# Mutating a nanobody against a fungal fascin domain protein

The target is a fascin domain-containing protein from the Xylariales, an order of fungi. The sequence used here may be just one domain of the full protein.

Target sequence: MDNPWENEDNASIASPDTAAVYTPIHTTEQHVPSRDDPSGARDSVGSAPVPGGTYMIRHQASGNMLSLEQGQLKLRSSPQSGNHWNCIQNHGYFGFIETVSGNFLGRDGNYGFRAEARLHLLREWFIVTRAGDEGYHLQSPHWFSLRWVGIGEDGQTLIDVASIDHAALWKFVEL

The binder is a nanobody (VHH) of 113 residues, starting from this sequence: DVQLVESGGGLVQPGGSLRLSCAASESIIVFIAMAWYRQGPGEQRELVAVINDEGNTKYADSVKGRFTISRDNAKNMVYLLMSNLRPEDTAVYYCNRFFLGPWGQGTQVTVSS

The site is made largely of loops, which carry target residues such as Trp5, Tyr22, His91, Trp125, Trp143 and Phe144. Strands add Tyr93, Ile127, Pro141 and Leu146, and helices add Ile25 and Leu122.

Every structure and binding effect described here is calculated, and none has been measured. Residues are numbered sequentially along each chain, without an antibody numbering scheme. Mutations are always in the nanobody, and each mutant is compared with the parent sequence, meaning the best design up to that point. The first parent is the starting design, which the model cannot place on the target with confidence, so its contacts are unknown.

Mutant 1. D53I replaces an acidic CDR2 residue with a branched hydrocarbon, and L100A trims a CDR3 leucine to a methyl group. The predicted effect is negative. The mutant has no reliable pose either, so contacts cannot explain the drop.

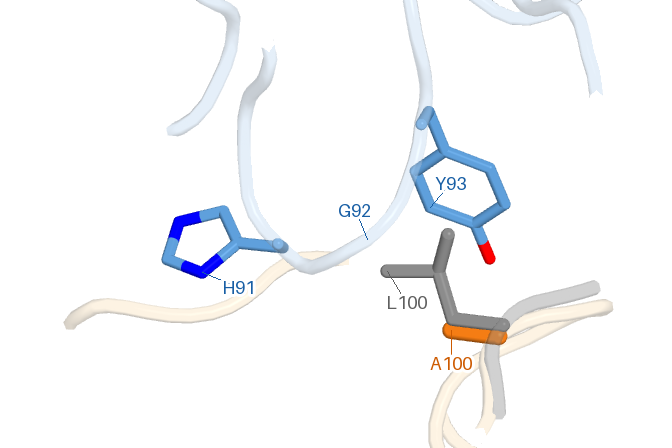
L100A near target residues His91, Gly92 and Tyr93, with the old side chain in gray, the new one in orange and the target's residues in blue. Throughout, dashed lines are the polar contacts of just the one model drawn; only those that persist from model to model count as bonds in the text.

Mutant 2. A33F puts an aromatic ring in place of a small CDR1 side chain, while R97N exchanges a long, positive CDR3 residue for a short, neutral one. This pair scores below the parent sequence. Its placement stays uncertain, and either the added bulk or the lost arginine could be responsible.

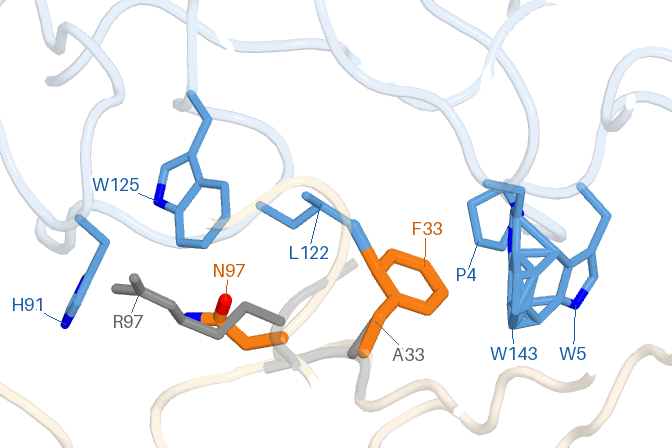
A33F and R97N with target residues including Trp5, His91, Trp125 and Trp143.

Mutant 3. Y59F removes a hydroxyl group in CDR2, and L100H brings a polar ring into CDR3. By the model, the mutant is less likely to bind, and no dependable pose emerges. Both losing substitutions of the binder's Leu100 make it less hydrophobic, though each comes with a second mutation.

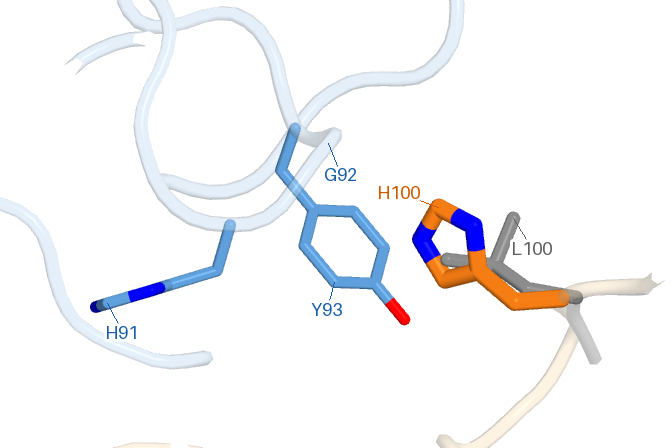
L100H beside the target's His91, Gly92 and Tyr93.

Mutant 4. I32F adds a ring in CDR1, and F98M swaps a CDR3 ring for a flexible, sulfur-containing chain. The modelled interaction gets weaker. With the nanobody still unplaced, there is no structural account of why.

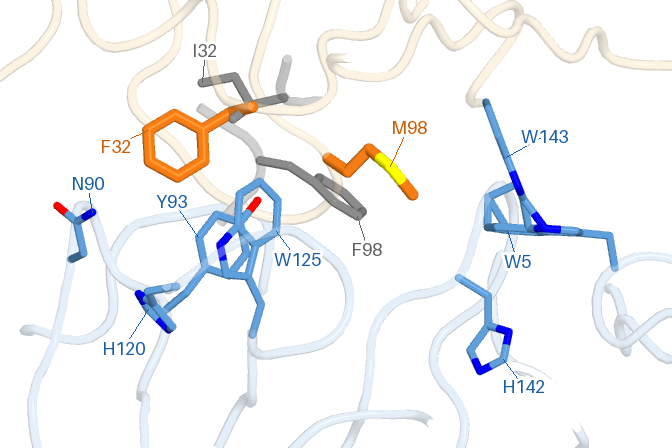
F98M and I32F among target residues including Trp5, Tyr93, Trp125 and Trp143.

Mutant 5. I32S makes the same CDR1 position small and polar, and K58H replaces a long CDR2 lysine with a shorter, mostly uncharged histidine. Together they are predicted to destabilize the complex. The pose remains unresolved, and the two effects cannot be separated.

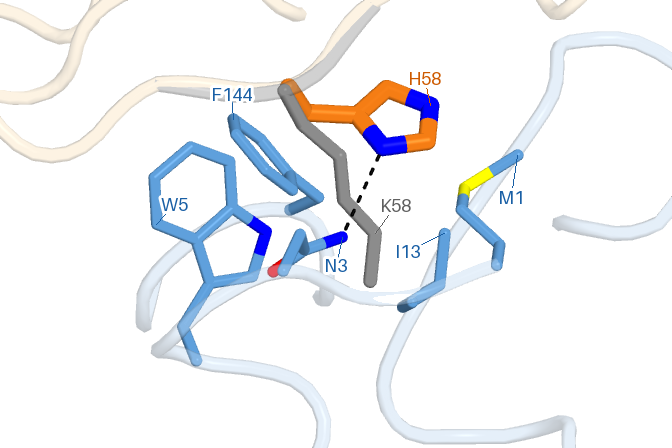
K58H with target residues including Asn3, Trp5 and Phe144.

Mutant 6. Y59F returns, now with F99L, which keeps a CDR3 position hydrophobic but removes its flat ring. The result scores below the parent sequence and again lacks a trustworthy pose. Even chemically conservative swaps can carry a predicted cost.

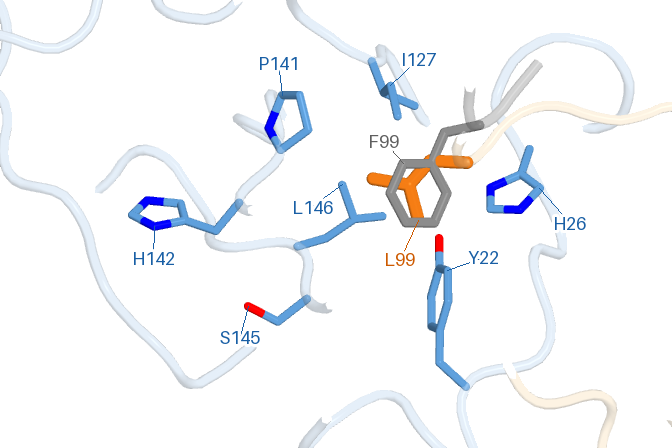
F99L near target residues including Tyr22, Ile127, Pro141 and Leu146.

Mutant 7. I32W installs the largest side chain in CDR1, alongside Y59F in CDR2. The predicted effect is negative, and the model settles on no particular arrangement. Y59F has now appeared in three losing pairs, but never alone, so its own effect is unknown.

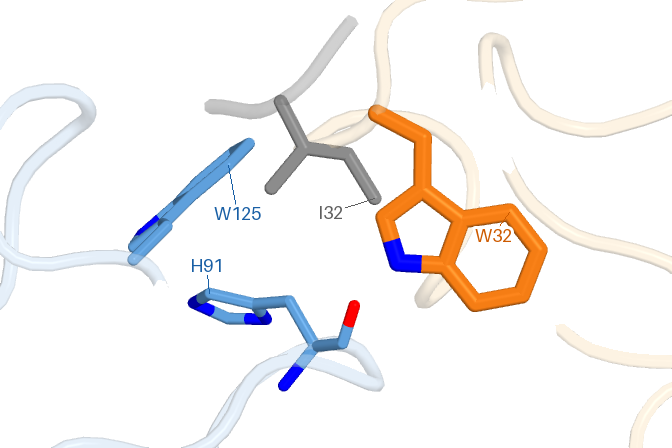
I32W next to the target's His91 and Trp125.

Mutant 8. E54H and K58W replace a negative and a positive CDR2 residue with rings. This mutant is less likely to bind, by the model. Extra aromatic surface does not give it a defined pose, even against a site rich in aromatics.

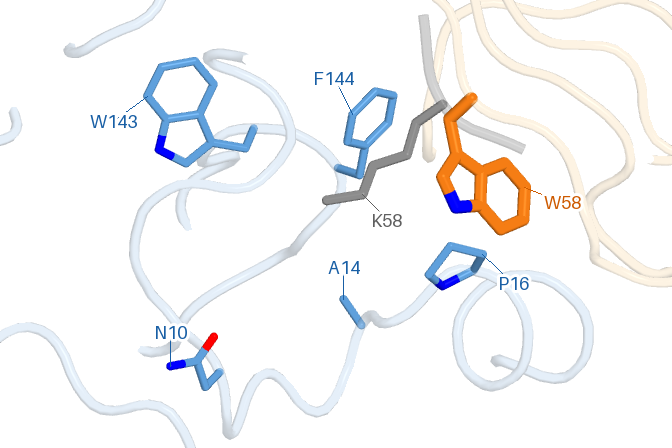
K58W with target residues including Pro16, Trp143 and Phe144.

Mutant 9. I32T, made on its own, keeps the branched shape of the CDR1 isoleucine in a smaller side chain with a hydroxyl. The modelled interaction weakens. Here the loss belongs to one mutation, although without a credible pose its cause is unclear.

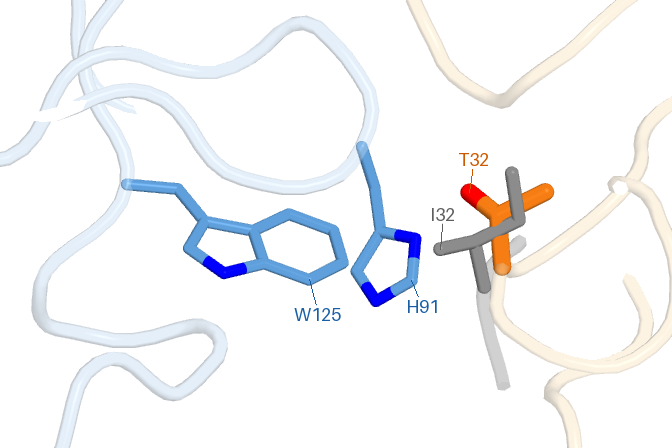
I32T beside the target's His91 and Trp125.

Mutant 10. I32Y adds a ring in CDR1 as F99L removes one from CDR3. The combination is predicted to destabilize the complex, and its position on the target is still uncertain. In the starting background, neither larger nor smaller residues at binder position 32 have been part of a gain.

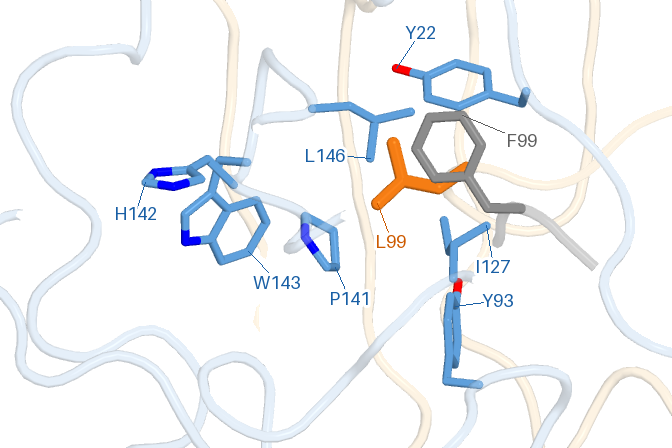
F99L among target residues including Tyr22, Tyr93, Pro141 and Leu146.

Mutant 11. F98L turns the CDR3 phenylalanine, whose contacts are unknown, into a smaller, branched leucine. The mutant scores above the starting design and becomes the parent sequence. The nanobody now has a defined pose, in which its Leu98 makes a backbone hydrogen bond to the target's Tyr93. Because that bond involves the main chain, leucine probably helps indirectly, perhaps by fitting where the ring could not and letting CDR3 approach the strand. Methionine gave no gain here, but its effect was mixed with that of I32F.

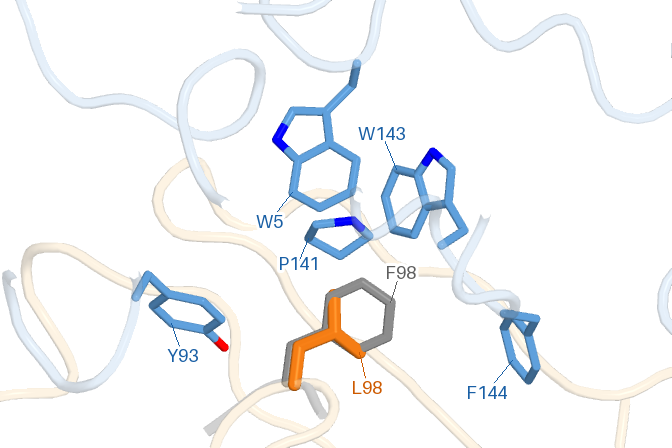
F98L with the target's Trp5, Tyr93, Pro141, Trp143 and Phe144.

Mutant 12. G55A adds a methyl group to a CDR2 glycine that has no consistent contact with the target. The predicted effect is about neutral, so the parent sequence stays. Alanine makes no lasting contact either, which probably explains the tolerance. The pose does shift, and the binder's Ile32 loses its packing against the target's Trp125.

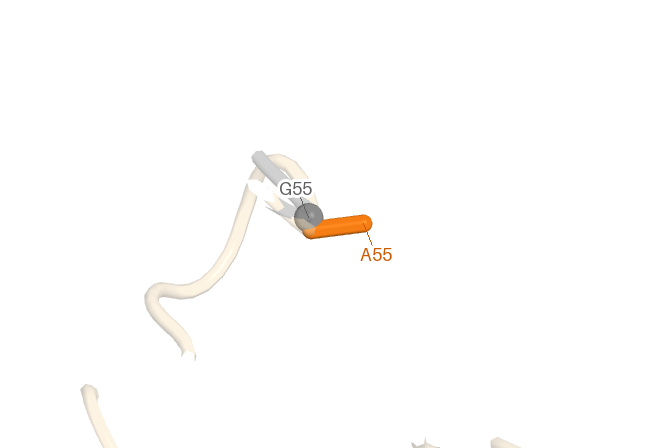
G55A, with no target residue close enough to be drawn.

Mutant 13. T57L enlarges a CDR2 threonine that only grazes the target's Trp143. The mutant scores level with the parent sequence and is not kept. Leucine brushes Trp143 just as lightly. As the pose adjusts, the binder's Asn56 gains contact with that tryptophan while its Ala60 leaves the target's Phe144, changes that may cancel out.

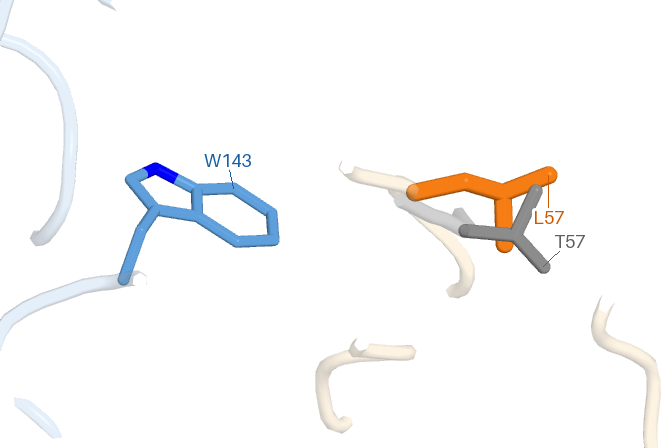
T57L near the target's Trp143.

Mutant 14. F99G removes a CDR3 ring that rests against the target's Pro141, Phe144, Ser145 and Leu146, and P102V replaces a nearby proline with no steady target contact. The modelled interaction gets much weaker, and the defined pose is lost. Glycine would leave a largely hydrophobic patch uncovered, which fits the earlier losses with F99L. Both mutations also loosen the backbone, however, so P102V may share the blame.

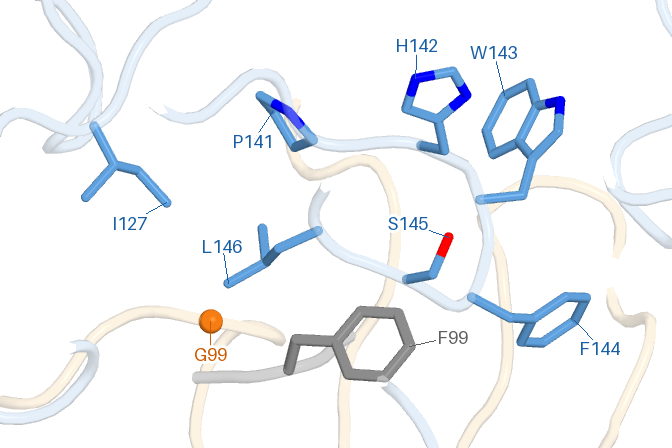
F99G with target residues including Pro141, Phe144, Ser145 and Leu146.

Mutant 15. I32W enlarges an isoleucine that touches the target's His91 and Trp125, while K58Q shortens and neutralizes a lysine lying against the target's Trp143 and Phe144. By the model, binding becomes far less likely, and the nanobody can no longer be placed reliably. Tryptophan may crowd position 32, in line with the other rings tried there. Lysine's long chain and positive charge can both suit aromatic faces, which glutamine, like histidine and tryptophan before it, may fail to match. Neither explanation is tested separately.

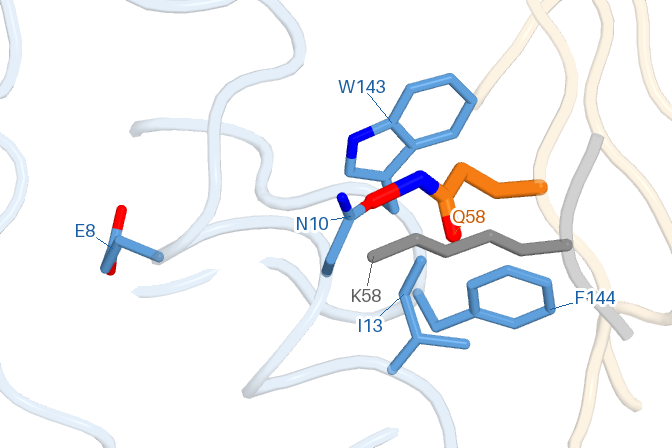
K58Q near target residues including Glu8, Trp143 and Phe144.

Mutant 16. L100W enlarges a CDR3 leucine nestled against the target's His26, Gly92, Tyr93 and Ile127. This single mutation is predicted to destabilize the complex severely, and no convincing pose survives. The space probably cannot take a rigid double ring. Alanine and histidine also appeared in losing mutants, consistent with a preference for a medium-sized aliphatic residue.

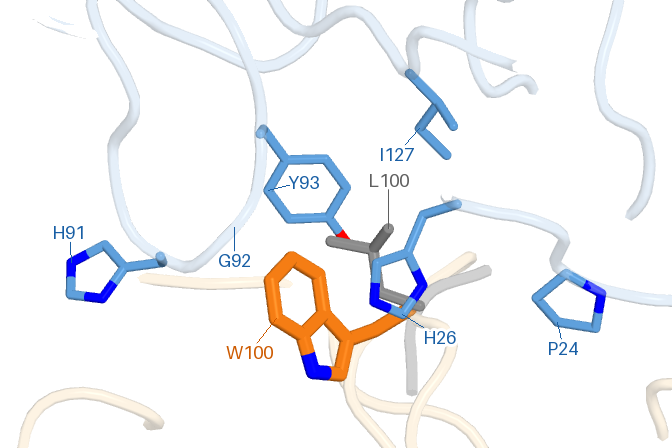
L100W laid onto the parent's pose, near target residues including His26, Gly92, Tyr93 and Ile127.

Mutant 17. A33V enlarges a CDR1 alanine that just reaches the target's Trp125, and N52P replaces a CDR2 asparagine resting on the target's Trp143. The predicted effect is positive, and both mutations join F98L in the parent sequence. Val33 now packs against both tryptophans, while Pro52 keeps the Trp143 contact. In the shifted pose, the binder's Phe99 also meets Trp143, although its Ile32 leaves Trp125 and its Ala60 leaves the target's Phe144. Valine may fill a gap too small for the phenylalanine tried earlier, and proline offers a nonpolar ring to lay against tryptophan. The credit belongs to the pair.

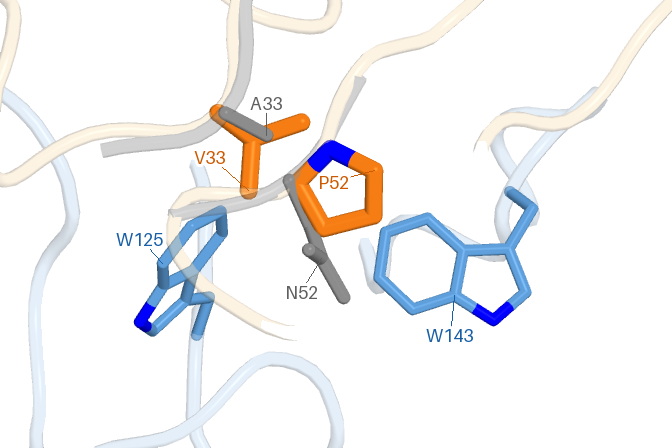
A33V and N52P beside the target's Trp125 and Trp143.

Mutant 18. I32T changes an isoleucine that now touches only the target's His91, and D53P replaces an aspartate with no stable target contact. The modelled interaction gets stronger, and both mutations are kept. Thr32 still meets His91, while Pro53 packs against the target's Trp5. The pose moves so that the binder's Val33 and Glu54 also reach Trp5, with Glu54 forming a hydrogen bond to it. Proline may shape CDR2 in a way the isoleucine of mutant 1 could not. Since I32T alone lost in the starting background, D53P is the tempting explanation, but the background has changed and threonine could now contribute too.

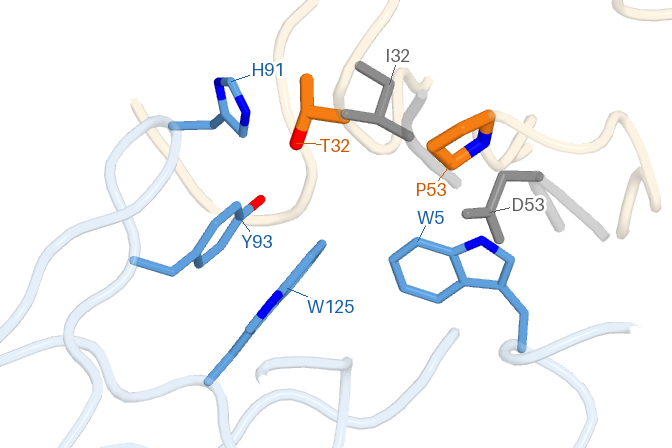
I32T and D53P with the target's Trp5, His91, Tyr93 and Trp125.

Mutant 18 is the best design overall. It carries I32T, A33V, N52P, D53P and F98L, scores far above the starting design and has a confidently predicted interface.

Final sequence: DVQLVESGGGLVQPGGSLRLSCAASESIIVFTVMAWYRQGPGEQRELVAVIPPEGNTKYADSVKGRFTISRDNAKNMVYLLMSNLRPEDTAVYYCNRLFLGPWGQGTQVTVSS

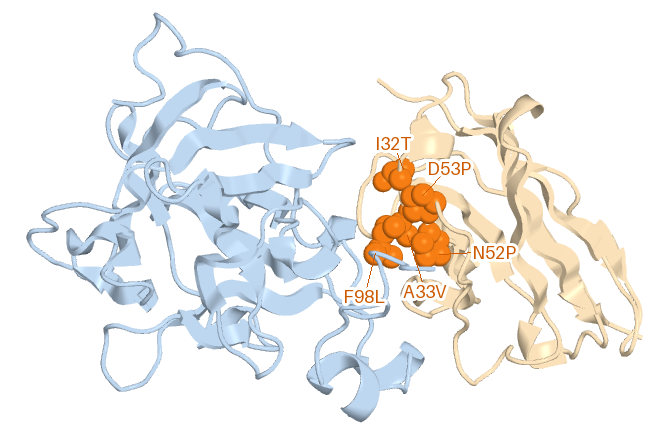
The whole final complex, with the target in pale blue, the binder in pale orange and the side chains that differ from the start as orange spheres.

The predictions favor a binder that covers this target's aromatic and aliphatic surface with closely sized, mostly nonpolar side chains. In CDR3, that means leucine at 98, which touches the target's Trp143 and makes a backbone hydrogen bond to its Tyr93. Position 99 suits a phenylalanine spanning the target's Tyr22, Ile25, Pro141, Phe144, Ser145 and Leu146, and position 100 a leucine against its Gly92, Tyr93 and Ile127. The binder's Arg97 hydrogen bonds to the backbone of the target's His91, a residue also met by Ile28, Phe31 and Thr32 from CDR1.

Around the target's Trp5, Trp125 and Trp143, the model favors compact binder residues: valine at 33 and prolines at 52 and 53, with Glu54 adding a hydrogen bond. The binder's Val50 and Lys58 cover the target's Trp143 and Phe144. Its framework residues Tyr37, Gln44, Leu47 and Trp103 complete the interface, though none was varied.

The clearest thing to avoid is tryptophan at binder position 100. On the weaker evidence of paired mutations, the predictions also disfavor rings at 32 or 33, smaller residues at 99 and replacements for Lys58, while the changes tried at 55 and 57 offer no predicted gain.